Shikimate kinase minibinder: variant-by-variant design notes

The target is shikimate kinase from an Actinomycetes bacterium; the sequence used may be one domain of it.

Target sequence: MSASSSLVLVGLMGAGKSSVAAELANKASLRHLDTDRMIEASTGASVADLFAAEGEEAFRSLEFVALKEALASKERVVISTGGGIVTHDDARLLLEEHAPVVFLDVSVPVALERIGENAHERPLLGEDPFFSLTVLDRHRRLFYERVADLTMNVDEKSVEEIADQILERVGSSS

Starting binder, the first baseline: MIKFSDFSPRAQKLIESIMRQMGLSKKEVLDLAYDYIESNGSDDDKSDDELIIKALKAIQKVAAQ

Every structure and every outcome below is a model's prediction, and no experiment has yet checked any of them.

Variant 1. The edit is L32S. Leu32 sits on the binder's second helix, where it packs against Thr134, Val135 and Arg138 of the target. Serine is smaller and polar. The calculation disfavors the edit, and the baseline stays. The model no longer places residue 32 reliably against the target, so there are no new contacts to read. The likely reason is the loss of a greasy side chain that covers Val135.

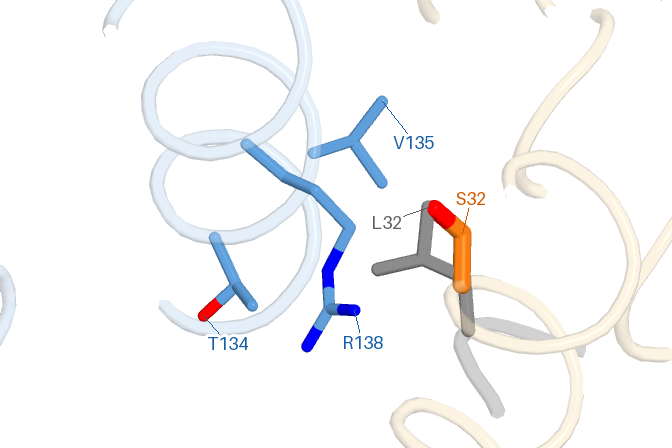
Close-up of L32S, with the old side chain in gray, the new one in orange and target residues Thr134, Val135 and Arg138 in blue. In every panel, a dashed line is a polar contact in that particular model; the description keeps to bonds found in a majority of the models.

Variant 2. Three edits come together: L32R/A58L/Q65R. In the baseline, Leu32 packs on target Thr134, Val135 and Arg138; Ala58, on the third helix, packs on target Phe131; and Gln65, in the tail at the end of the chain, uses its backbone to hydrogen-bond target Arg60 and Arg140. This combination is disfavored, and the baseline is kept. No dependable placement emerges for any of the three new side chains. Two of them add positive charge close to target arginines, which probably repels, but the test cannot say which edit does the harm.

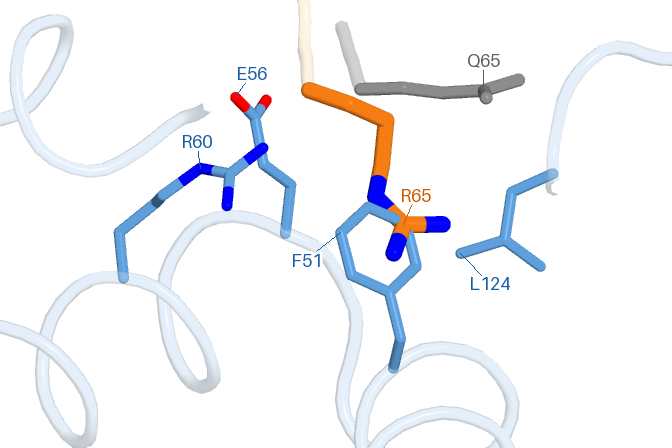
Close-up of Q65R, laid onto the earlier design's pose, with target residues Phe51, Glu56, Arg60 and Leu124.

Variant 3. The edits are E28I/L32I/A63S. Glu28, on the second helix, only grazes target Arg138, while Leu32 makes the packing contacts already described. Ala63, on the third helix, lies at the margin of target Val135 and His139. Again the calculation disfavors the change, and the baseline carries on. The model gives no trustworthy position for the edited residues. E28I removes a negative charge near a target arginine, which may contribute, though the three effects cannot be separated.

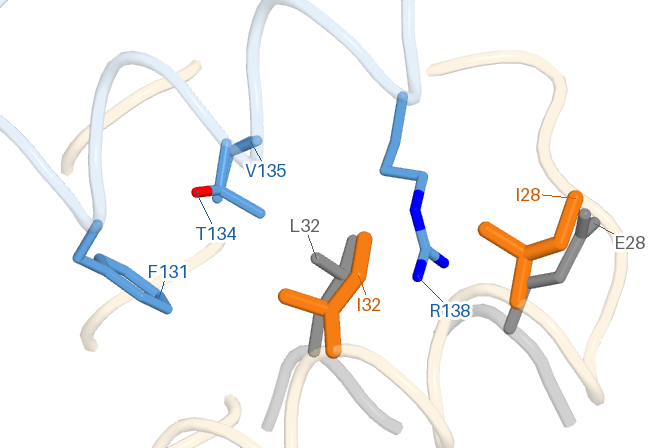
Close-up of L32I and E28I, with target residues Phe131, Thr134, Val135 and Arg138.

Variant 4. Here L32F is tried alone, replacing the leucine that packs on target Thr134, Val135 and Arg138 with a larger aromatic ring. The calculation is neutral, so the baseline does not change. Phe32 keeps all three contacts and reaches target Phe131 as well, and binder Glu28 now forms a salt bridge with target Arg138. In exchange, binder Ala58 loses its packing on Phe131 and Ile59 loses its packing on Val135. The bulkier ring probably gains contact in one place at the cost of another.

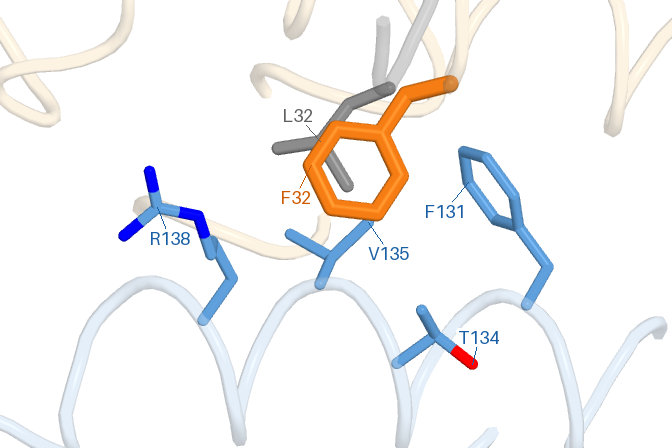
Close-up of L32F, with target residues Phe131, Thr134, Val135 and Arg138.

Variant 5. The edits are D31E/S39R/Q65L. Asp31 and Ser39, both on the second helix, have only marginal contact with target Arg138 and Asp128 respectively. Gln65 hydrogen-bonds target Arg60 and Arg140 through its backbone. This variant is favored by the calculation and becomes the new baseline. Arg39 now forms a salt bridge with target Asp128 and packs on Phe130. Glu31 still only brushes Arg138, and Leu65 keeps the backbone hydrogen bonds. Binder Ala58 loses its packing on Phe131. Opposite charges at Arg39 and Asp128 offer a plausible reason, but the three edits are not tested apart.

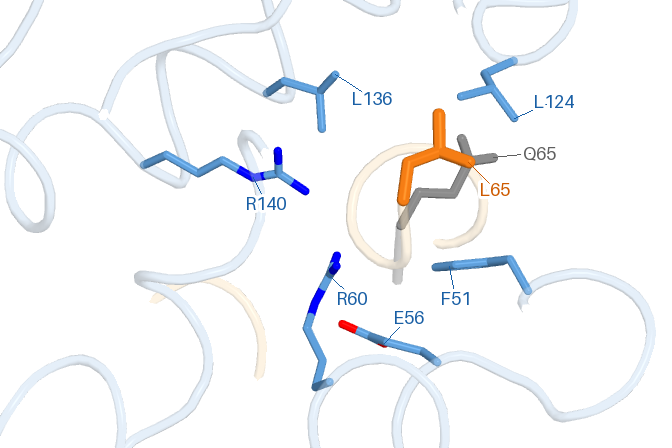
Close-up of Q65L, with target residues Phe51, Glu56, Arg60, Leu124, Leu136 and Arg140.

Variant 6. The edit is E31Q, which removes the negative charge from a second-helix residue that lightly touches target Arg138. The calculation sees no real difference, and the baseline stays. Gln31 has no steady contact with the target. Since Glu31 makes no salt bridge in this baseline, there is probably little for its charge to lose.

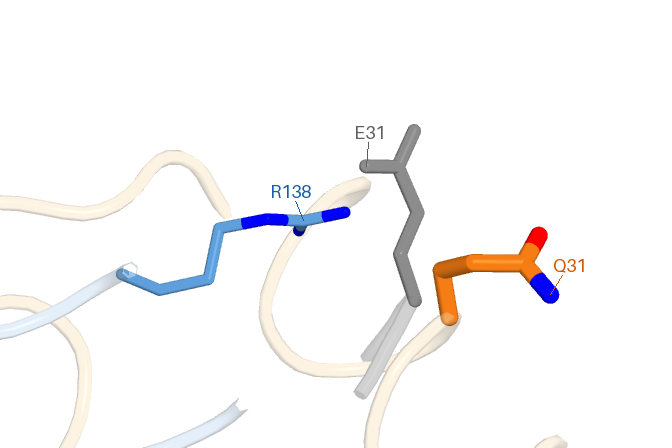
Close-up of E31Q, with target residue Arg138.

Variant 7. The edits are M22Q/Y36W/I59Y. Met22, on the first helix, packs on target Val135 and His139; Tyr36, on the second helix, packs on Phe131; and Ile59, on the third, packs on Phe131 and Val135. The combination is strongly disfavored, so the baseline remains. None of the three new residues is placed with confidence. Swapping greasy Met22 for polar glutamine and enlarging two neighbors of Phe131 may all hurt, and the trial cannot divide the blame.

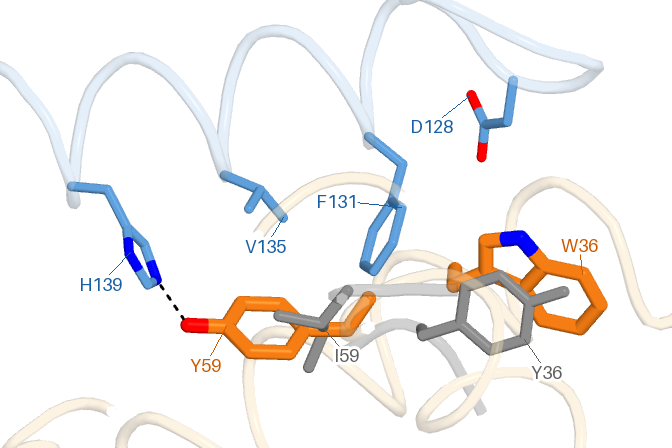
Close-up of I59Y and Y36W, with target residues Asp128, Phe131, Val135 and His139.

Variant 8. The edit is I59V, a slight trim of the third-helix residue that packs on target Phe131 and Val135. The calculation rates it level with the baseline, which is retained. Val59 still packs on Phe131 but no longer on Val135, while binder Glu31 picks up a salt bridge with target Arg138. The smaller side chain probably covers less of the target, and the new salt bridge may offset that.

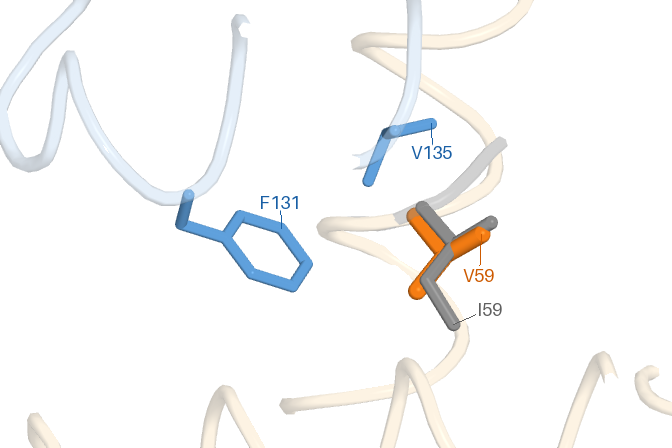
Close-up of I59V, with target residues Phe131 and Val135.

Variant 9. The edit is A63M. Ala63, on the third helix, makes only marginal contact with target Glu56, Val135, His139 and Arg140, and methionine is much longer. The result is neutral, and the baseline holds. Met63 packs on His139, but binder Gln21 loses its backbone hydrogen bond to that same histidine, and Met22 loses its packing on Val135. The added bulk seems to replace contacts instead of adding to them.

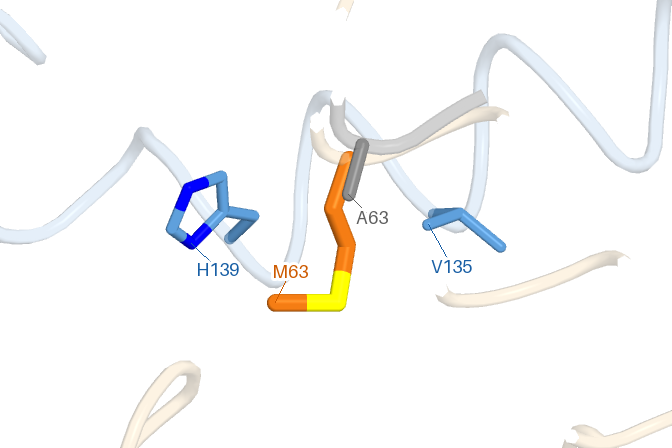
Close-up of A63M, with target residues Val135 and His139.

Variant 10. The edit is L24A, in the loop between the first and second helices. In this baseline Leu24 only skims target Arg138. The calculation finds no meaningful change, and the baseline stands. Ala24 has no steady contact with the target. The leucine's contact is already slight, which probably explains why shortening it costs so little.

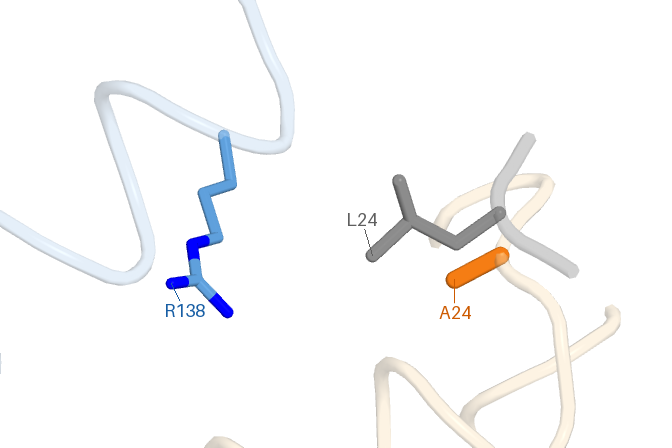
Close-up of L24A, with target residue Arg138.

Variant 11. The edit is I59L, at the third-helix position that packs on target Phe131 and Val135. Leucine has the same size and greasiness as isoleucine but branches farther from the backbone. The calculation disfavors it, and the baseline is unchanged. The model gives no reliable placement for Leu59. As valine shares isoleucine's branching and is tolerated here, side-chain shape may matter at this spot as well as greasiness.

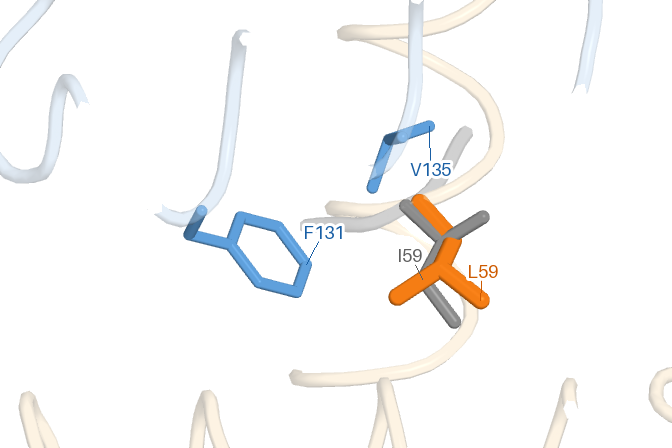
Close-up of I59L, with target residues Phe131 and Val135.

Variant 12. The edits are Q21S/N40Q/L65V. Gln21, on the first helix, makes a backbone hydrogen bond to target His139; Asn40, on the second helix, hydrogen-bonds Asp128; and Leu65 makes backbone hydrogen bonds to Arg60 and Arg140. This variant is disfavored, and the baseline stays in place. Ser21 and Gln40 keep only faint contact with their former partners. Val65 packs on target Phe51 and Leu124 but loses its hydrogen bonds, and binder Glu31 gains a salt bridge with Arg138. The lost polar contacts probably outweigh the gains, although no single edit can be blamed.

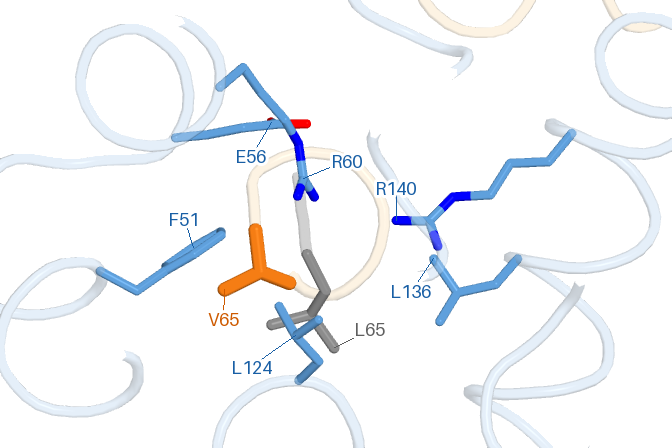
Close-up of L65V, with target residues Phe51, Glu56, Arg60, Leu124, Leu136 and Arg140.

Variant 13. The edits are N40Y/A63Q/A64W. Asn40 hydrogen-bonds target Asp128, while Ala63 and Ala64, neighbors on the third helix, lie lightly against the target: Ala63 near Glu56, Val135, His139 and Arg140, and Ala64 near Phe51, Glu56 and Arg60. The calculation disfavors the set, leaving the baseline as it was. None of the new side chains has a credible position. All three are larger than the residues they replace, so crowding is a reasonable guess, but the culprit is unknown.

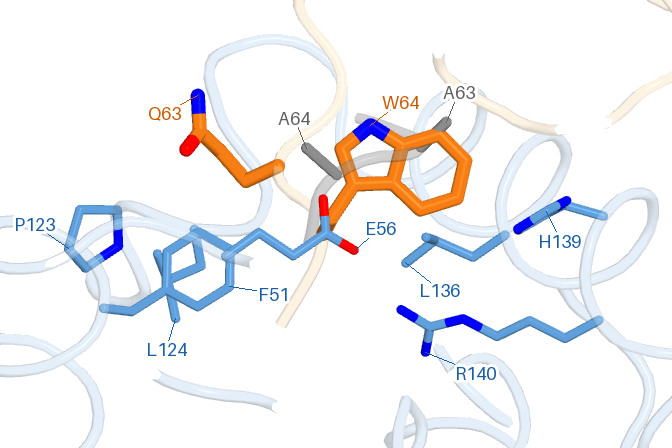
Close-up of A64W and A63Q, with target residues Phe51, Glu56, Pro123, Leu124, Leu136, His139 and Arg140.

Variant 14. The edit is D35L. Asp35, on the second helix, is a charged residue that barely meets target Phe131. The calculation strongly favors leucine here, and this variant becomes the new baseline. Leu35 packs on Phe131 and Thr134, and binder Arg39 now also packs on Asp128. The likely reason is that a greasy side chain suits the aromatic Phe131 better than a charged one does.

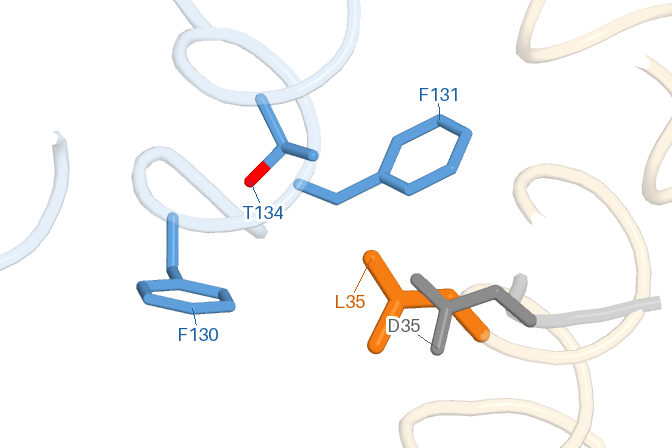
Close-up of D35L, with target residues Phe130, Phe131 and Thr134.

Variant 15. The edit is R39K. Arg39, on the second helix, forms a salt bridge with target Asp128 and packs on both Asp128 and Phe130. Lysine keeps the positive charge. Even so, the edit is strongly disfavored, and the baseline survives. Lys39 only lightly touches Asp128, and although binder Ala58 and Val62 gain packing on Phe131, this does not make up the difference. Charge alone is apparently not enough; arginine's larger charged group probably helps it hold both neighbors.

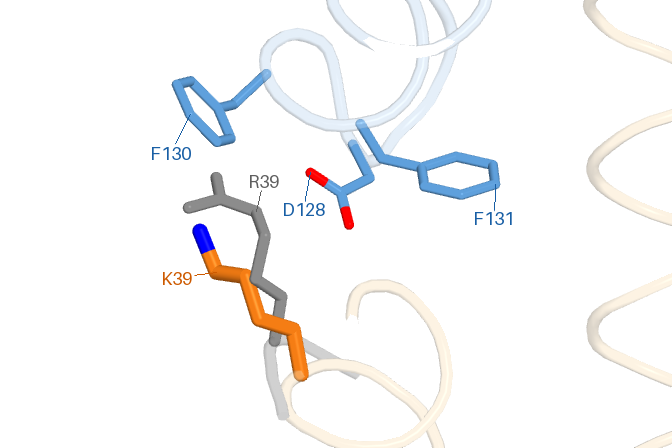
Close-up of R39K, with target residues Asp128, Phe130 and Phe131.

Variant 16. The edit is A63G, which strips the small side chain from a third-helix residue at the edge of target Glu56, Val135 and His139. The calculation is indifferent, so the baseline is not replaced. Gly63 stays near Val135 and His139, and binder Met22 gains a backbone hydrogen bond to His139. Ala63 contributes little contact of its own, which fits the small effect.

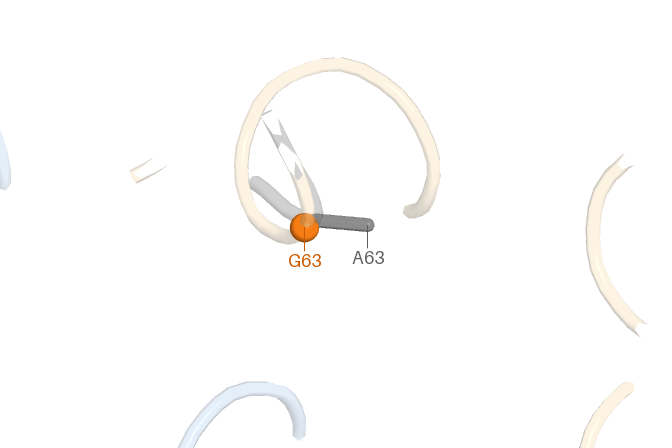
Close-up of A63G, where no target residue is close enough to be drawn.

The best design overall is the baseline set by variant 14. It carries D31E/D35L/S39R/Q65L relative to the start and is strongly favored over it by the calculation.

Final binder sequence: MIKFSDFSPRAQKLIESIMRQMGLSKKEVLELAYLYIERNGSDDDKSDDELIIKALKAIQKVAAL

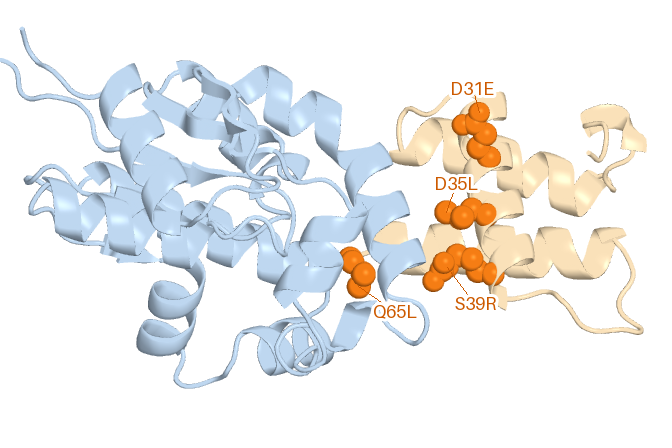
The whole final complex, with the target in pale blue, the binder in pale orange and the side chains that differ from the start as orange spheres.

What this target wants from a binder, as far as the predictions go, is a greasy surface with a well-placed positive charge at one end. The greasy part faces target Phe131, Thr134 and Val135. Position 35 favors leucine over aspartate, the clearest single gain. Position 32 needs a greasy side chain: leucine and phenylalanine score alike, while serine is disfavored. Position 59 suits isoleucine or valine, but not leucine. Met22, Tyr36 and Val62 also pack here in the final model, but Met22 and Tyr36 are changed only as part of a group and Val62 never is, so their importance is less certain.

At the other end, position 39 calls for arginine, facing target Asp128 and Phe130; lysine is a poor substitute. Asn40 hydrogen-bonds Asp128 and is best left alone, though its replacements fail only in company. Leu65 belongs to a favored group and keeps its backbone bonds to Arg60 and Arg140, yet its own share is unproven.

Positions 24, 31 and 63 are more forgiving, with at least one single edit at each making little difference. The predictions advise against polar residues in the greasy patch, and against assuming that similar side chains are interchangeable. Extra positive charge near Arg60, Arg138 and Arg140 and added bulk on the third helix also deserve caution, but the evidence there comes mostly from grouped edits.